The surface covered by this antibody Fv spanned a largely nonpolar helical face and the neighbouring loops of a head-tail connector protein from Alphaproteobacteria. All structures and effects on binding described here were computed, and none has been tested by experiment.

The target sequence was: MTDLSALKLHLRLDADDTSEDTLLEAKLAAATAMARAYTGTSRTGPVRDEAILKIAAELYENREADAAPVEALRLLDPFRNWTFG

The starting Fv was: VH: EVQLQESGPSLVKPSQTLSLTCSVTGDSITSVYRSWIRKFPGNKLEYMGYIEDDGETSYHPSLKSRISITRDTSKNQYYLQLNSVTTEDTATYYCARHNFDYWGQGTSVTVSS VL: DIVLTQSPATLSVTPGDSVSLSCRASQSVIYSLHWYQQKSHESPRLLIKYVKMLDSGIPSRFSGSGSGTDFTLSINSVETEDFGMYFCQQNYPDTYTFGGGTKLEIK

Structure prediction before any mutation:
């Protein structure tokens, strides 16, 4: 599950502190869109969820966003080339 | 080896519907999103839209009123329909996997009286 | 819409030269910026994804750099097979646009 509570937990933020909720929701939405674009699918799962949280955290923490989170993106590689025989 | 191949008419009259087929081998069309892109004379590329693995579609806003992307999973084919064409729709049309790592050869379509 | 502006429009070089091609975005695309090559009478080919990740089979003389709004494709020691069109493309977060292209041609 990739929701606001999961992202706050990942970032070690207080769940009751709502002062940045709009910003965090925007980062989570962007990370979700990037995961869909990287994989070409909306299929969900624990590995995809972890990648989304890592991407969202990078977008939140990195004010210049000057490097792709390669480790997080590579978690998605199995989804990019998945074929059903 | 994934392969995509466009097919359809090379000449369409203004106000008619352009219909193209993308035939896919080596990959299921439901494994990932499937896209259509076109290249105008003068080398301008335009992303047209895609069909998702669950069959939902997303279209470029400038085309939304005229475009339809559909598929036939039993034939492993997906389709582009572009209604009410004008000479400005003259272009080379490509089908591609969503992450654009595989493209078809492209098919040249001229819209002319 | 996010506009991608590529410069120069045409770059004339001798094989062996090293070159840099620019792509500038009208607003930040973070690192969702990709590069394609299209030779005459061929389909576009993905070269680099996410700024600097080379696609499979792409020679190491190609490299990418940049972030946010300013991106560069570099070719170290251009070979005769490299002449053609180069396009940048963005997909951040859910829109898709291409740049106008740079033509790399023999001097």
């Amino acid at each position: 599950m990739t929701d606001l509570s999961a992202l706050k937990l990942h970032l070690r933020l207080d769940a009751d502190d709502t002062s940045e909720d709009t910003l965090l929701e925007a980062k989570l939405a962007a990370a979700t869109a990037m995961a869909r674009a990287y994989t070409g699918t909306s299929r969900t799962g624990p590995v995809r969820d972890e990648a989304i949280l890592k991407i969202a955290a990078e977008l939140y923490e990195n004010r210049e966003a000057d490097a792709a989170p390669v480790e997080a993106l590579r978690l998605l590689d199995p989804f990019r080339n998945w074929t059903f025989g | 080896e994934v392969q995509l191949q466009e097919s359809g008419p090379s000449l369409v009259k203004p106000s008619q519907t352009l219909s193209l087929t993308c035939s896919v081998t080596g990959d299921s069309i439901t494994s990932v999103y499937r896209s259509w892109i076109r290249k105008f004379p003068g080398n301008k590329l335009e992303y047209m839209g895609y069909i998702e693995d669950d069959g939902e579609t997303s279209y470029h806003p400038s085309l939304k009123s005229r475009i339809s992307i559909t598929r036939d999973t039993s034939k492993n084919q997906y389709y582009l329909q572009l209604n009410s064409v004008t000479t400005e729709d003259t272009a080379t049309y490509y089908c591609a996997r969503h992450n654009f790592d595989y493209w078809g050869q492209g098919t040249s379509v001229t819209v002319s009286s | 819409d996010i506009v991608l502006t590529q410069s120069p429009a045409t770059l004339s070089v001798t094989p062996g030269d090293s070159v840099s091609l620019s792509c500038r975005a009208s607003q930040s695309v973070i690192y969702s910026l990709h590069w394609y090559q299209q030779k005459s009478h061929e389909s576009p080919r993905l070269l680099i994804k996410y700024v600097k990740m080379l696609d499979s089979g792409i020679p190491s003389r190609f490299s990418g750099s940049g972030s946010g709004t300013d991106f560069t494709l570099s070719i170290n020691s251009v070979e005769t097979e490299d002449f053609g069109m180069y396009f940048c493309q963005q997909n951040y977060p859910d829109t898709y646009t291409f740049g106008g292209g740079t033509k790399l041609e023999i001097k």

Numbering is sequential along each chain. Antibody residues are marked heavy or light, and unmarked residues belong to the target. The starting Fv served as the initial working design.

The first design combined heavy S31N and light N91S. The serine's backbone had hydrogen-bonded to R43, and the asparagine had grazed A37. The pair was predicted to be harmless, but offered no advantage and was not kept. Both contacts persisted, and heavy N31 reached W82, a gain perhaps offset by heavy V32 leaving G40.

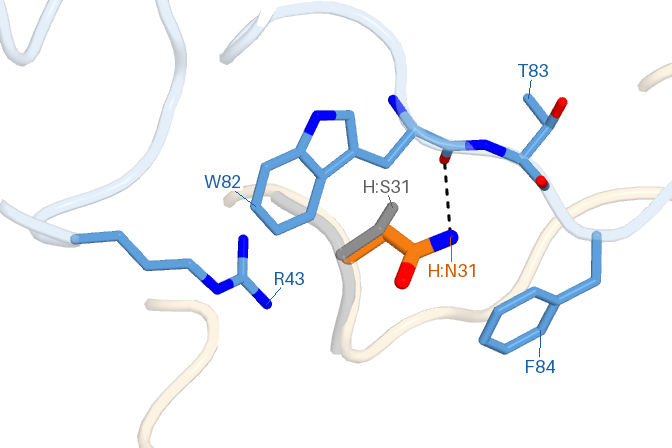
Heavy S31N is shown near R43 and W82, with the old side chain gray, the new one orange and target residues blue. Each close-up shows one of several predicted models, with close polar atoms joined by dashes; only those that persist from model to model count as bonds in the text.

Heavy D53N and light Y50Q altered an aspartate that bonded to T41 and paired with R43, and a tyrosine resting against Y38 and L73. The calculation disfavored this design. It could not be placed reliably on the target, so the lost charge and the lost aromatic ring were both only possible causes.

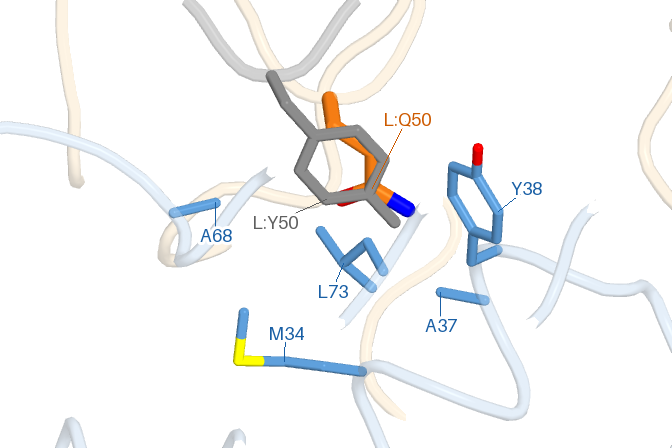
Light Y50Q is shown with M34, Y38 and L73.

Light Y92L and light T95L replaced a tyrosine lying on M34 and a threonine with no lasting target contact. Together they were predicted to be harmful. Neither leucine held a contact, suggesting that the ring's reach was missed, although light Y31 and light M53 gained interactions elsewhere.

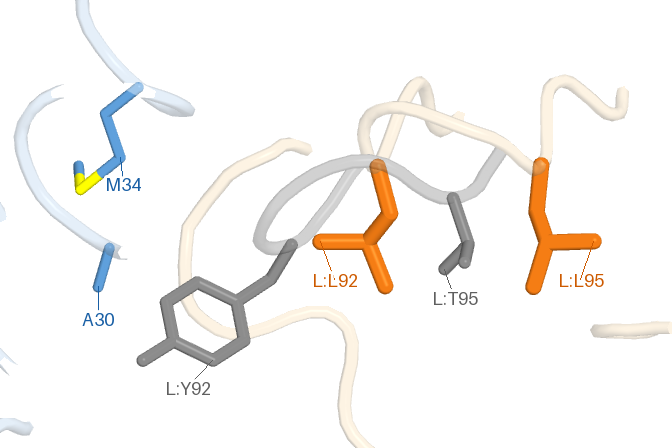
Light Y92L and light T95L appear with A30 and M34.

Heavy Y33F was next paired with light N91S, at the edge of A37. The tyrosine had lain against G40 and T41, bonding to S42 and, backbone to backbone, to G40. This combination was favored by the calculation and became the working design. Heavy F33 kept the backbone bond and covered R36, G40, T41 and S42, while light S91 still only brushed A37. The hydroxyl therefore seemed dispensable, and broader ring packing may have helped, though neither mutation was tested alone.

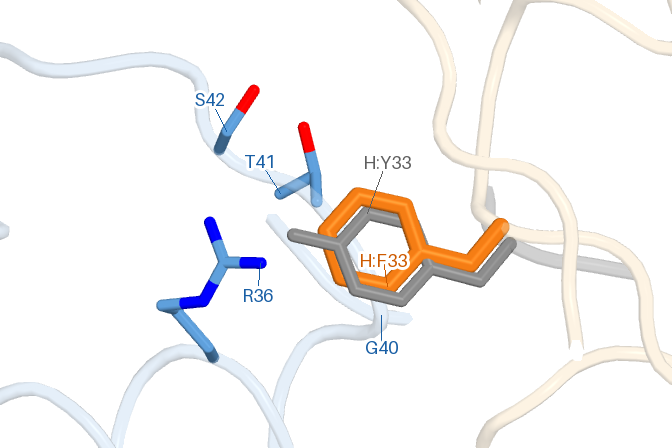
Heavy Y33F is shown beside R36, G40, T41 and S42.

Heavy N99I changed a CDR-H3 residue that had been leaning on R80. Predicted to be helpful, it joined the working design. The isoleucine settled against A37, whose methyl group plausibly suited a nonpolar partner. Light Y31 and light Y50 also gained hydrogen bonds to the target backbone, although some contacts elsewhere lapsed.

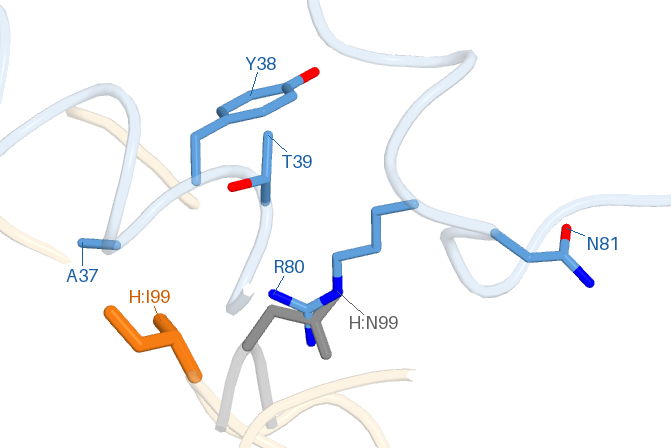
Heavy N99I is drawn with A37, Y38 and R80.

Heavy Y50L and light V51I involved a tyrosine that skimmed R36 and a valine without a consistent target partner. The result was disfavored by the calculation. Neither replacement engaged the target, and light Y50 and light S67 lost bonds to the M34 and A65 backbones, respectively, pointing to an indirect effect on loop positioning.

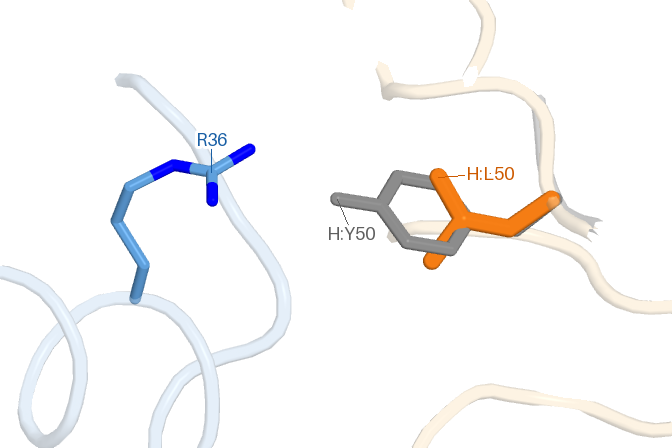
Heavy Y50L is shown with R36.

Heavy D101I and light Y31R replaced an aspartate salt-bridged to R80 and a tyrosine nestled among M34, L59, A67, A68 and P69. The predicted harm was large. The isoleucine scarcely reached R80, while the arginine retained only A67 and A68 and lacked the tyrosine's bond to the A67 backbone. A flexible, charged side chain probably suited this nonpolar patch poorly, though the lost salt bridge may also have contributed.

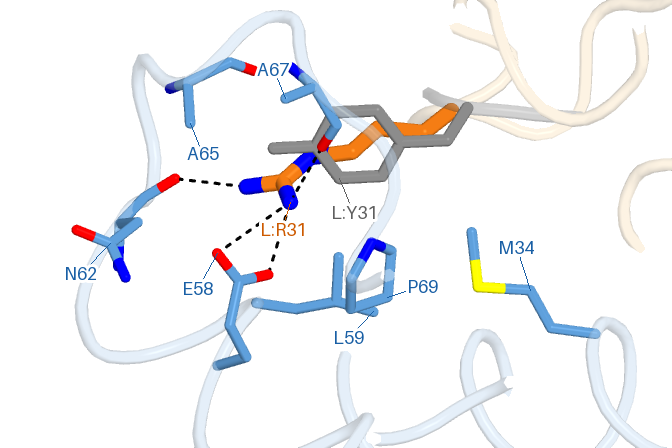
Light Y31R appears among M34, L59, A67 and P69.

Heavy R34W altered a CDR-H1 residue with no stable target contact. The calculation disfavored it. Tryptophan made no such contact either, and heavy S31 regained its bond to R43, so the interface did not explain the result.

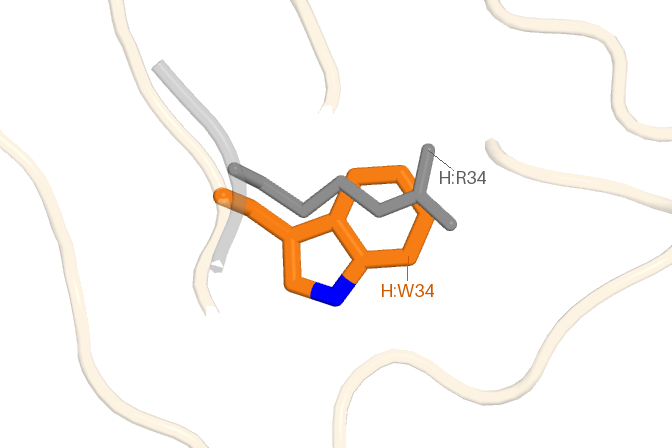
Heavy R34W is shown with no target residue near enough to draw.

Heavy E52D and light S56N changed a glutamate paired with R36 and a serine lightly touching T83 and G85. These mutations were predicted to be harmful. The aspartate preserved the salt bridge, whereas the asparagine had no lasting contact. A shorter acid may have met R36 less comfortably, but the contacts gave no clear cause.

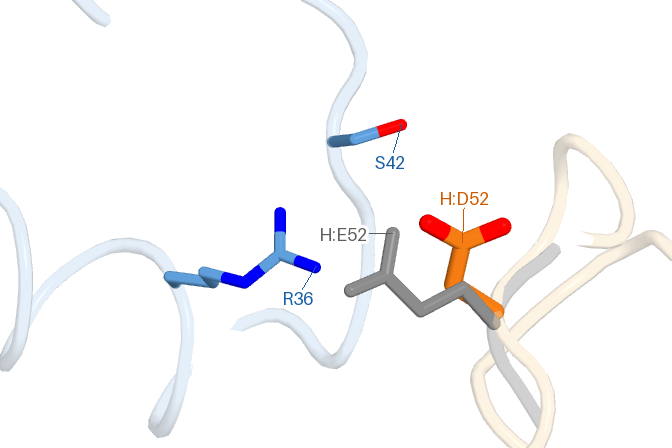
Heavy E52D is drawn beside R36 and S42.

Heavy S31D and light Y50R replaced a serine at the fringe of G40 and R43, and a tyrosine that lay against M34, Y38 and L73 while bonding to the target backbone. The calculation strongly disfavored the pair. No dependable binding arrangement emerged. As with light Y50Q, removing the ring from a hydrophobic surface was a plausible cause, although each design carried a second mutation.

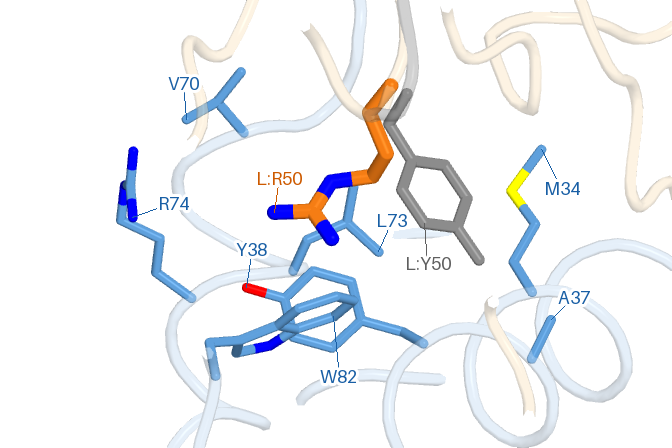
Light Y50R is overlaid on the working design's pose, near M34, Y38 and L73.

Heavy F33E and light Y31D substituted acids for the rings covering the G40 loop and the patch around L59 and P69. This design was predicted to be very harmful. The antibody shifted, leaving light D31 against V70 alone. Heavy E33 formed a salt bridge with R36, which apparently could not make up for the aromatic packing lost at the two sites.

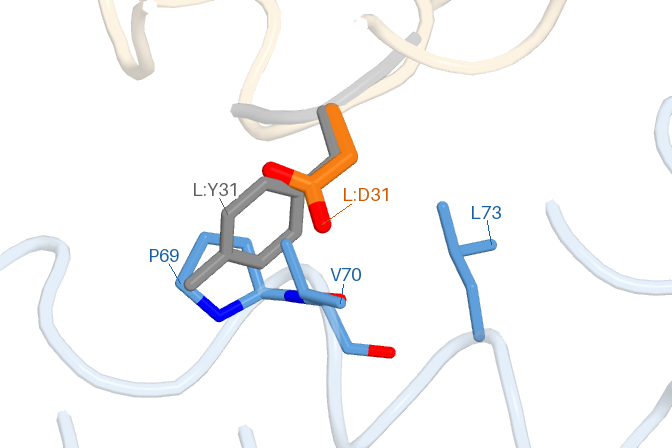
Light Y31D is shown near P69, V70 and L73, with the earlier antibody overlaid on the new pose.

Heavy F33Y and heavy E52Y restored the hydroxyl on the ring over the G40 loop and replaced the acidic partner of R36. The calculation disfavored them by a wide margin. Heavy Y33 retained only its G40 contacts, and heavy Y52 lay against R36 without a charge to offer. The missing salt bridge, or crowding between the rings, could have been responsible.

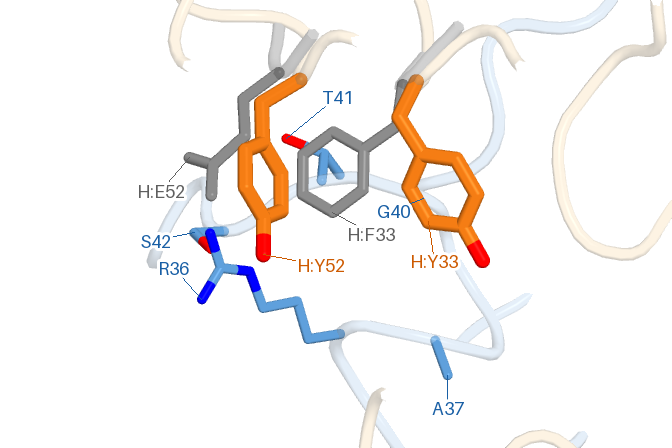
Heavy F33Y and heavy E52Y appear with R36, G40, T41 and S42.

Heavy H98Q and heavy D101G both fell in CDR-H3. The histidine had touched A37 and G40 and bonded through its backbone to R80, the aspartate's salt-bridge partner. The pair was predicted to be helpful and was carried into the working design. Heavy Q98 lay against G40 and R80 and hydrogen-bonded to R80 and the T39 backbone, while heavy G101 hardly reached R80. These bonds, with new contacts to R36, S42 and W82 elsewhere, may have outweighed the lost ion pair.

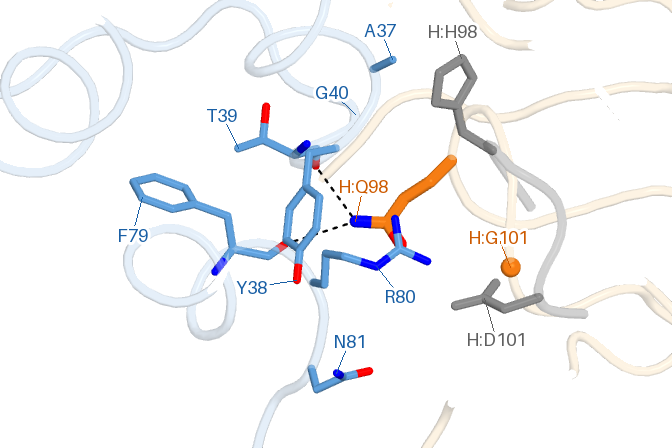
Heavy H98Q and heavy D101G are shown with T39, G40 and R80.

Light I30V and light Y31F trimmed an isoleucine touching M34 and the tyrosine bonded to the A67 backbone. This design was disfavored by the calculation. The valine met A65 instead, and the phenylalanine remained in the nonpolar patch without the hydrogen bond. Here the hydroxyl may have been useful, though its effect could not be separated from the valine's.

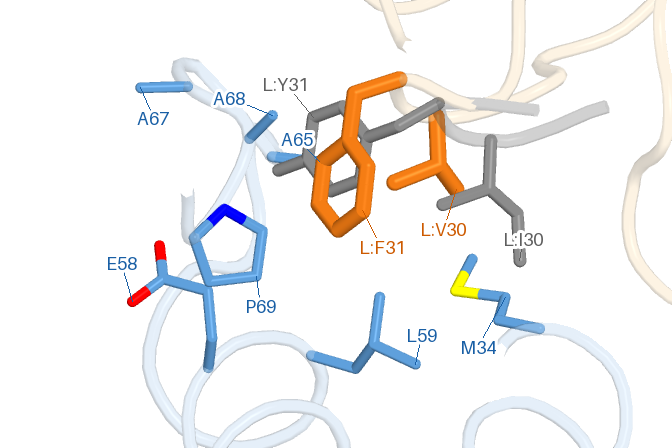
Light I30V and light Y31F are drawn with M34, L59, A65 and A67.

Heavy F33M and heavy I99L exchanged the ring over R36, G40 and T41 and the isoleucine on A37 for other hydrophobic residues. They were predicted to be markedly harmful. Methionine lost T41, leucine still touched A37, and bonds from heavy D53 and heavy R97 to the target backbone disappeared. Shape thus appeared to matter beyond hydrophobicity alone.

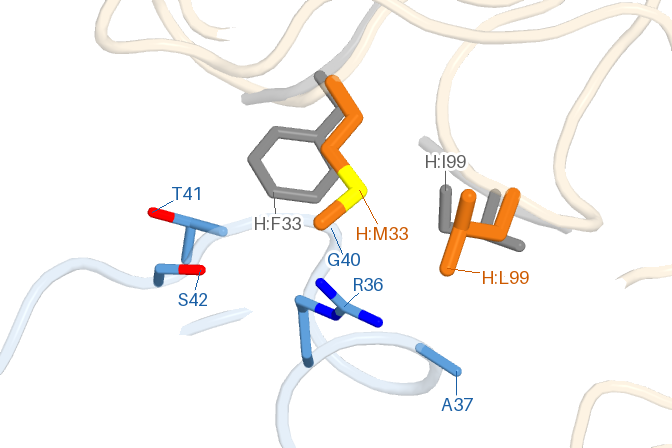
Heavy F33M and heavy I99L appear beside R36, A37, G40 and T41.

The best design overall carried heavy Y33F, heavy H98Q, heavy N99I, heavy D101G and light N91S, and the calculation strongly favored it over the start.

Its sequence was: VH: EVQLQESGPSLVKPSQTLSLTCSVTGDSITSVFRSWIRKFPGNKLEYMGYIEDDGETSYHPSLKSRISITRDTSKNQYYLQLNSVTTEDTATYYCARQIFGYWGQGTSVTVSS VL: DIVLTQSPATLSVTPGDSVSLSCRASQSVIYSLHWYQQKSHESPRLLIKYVKMLDSGIPSRFSGSGSGTDFTLSINSVETEDFGMYFCQQSYPDTYTFGGGTKLEIK

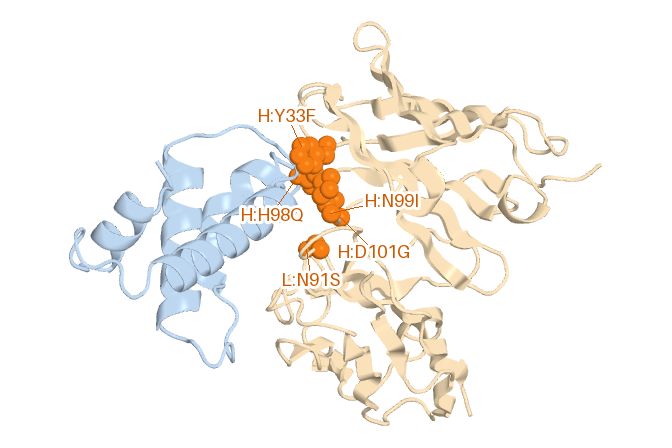
The final complex is shown with the target pale blue, the antibody pale orange and the mutated side chains as orange spheres.

Taken together, the predictions favored a binder with aromatic residues at three sites: phenylalanine at heavy 33 over the G40 loop, tyrosine at light 31 between L59 and P69, and tyrosine at light 50 against M34, Y38 and L73. Light Y92 extended this packing to A30 and A33. The preferred models kept heavy E52 and heavy D53 as acids facing R36 and R43, placed isoleucine at heavy 99 on A37, and met R80 with glutamine at heavy 98, accompanied by glycine at heavy 101. Designs that replaced the rings with charged, polar or aliphatic side chains, or that shortened or neutralized those acids, were disfavored, although the evidence for this came from paired mutations.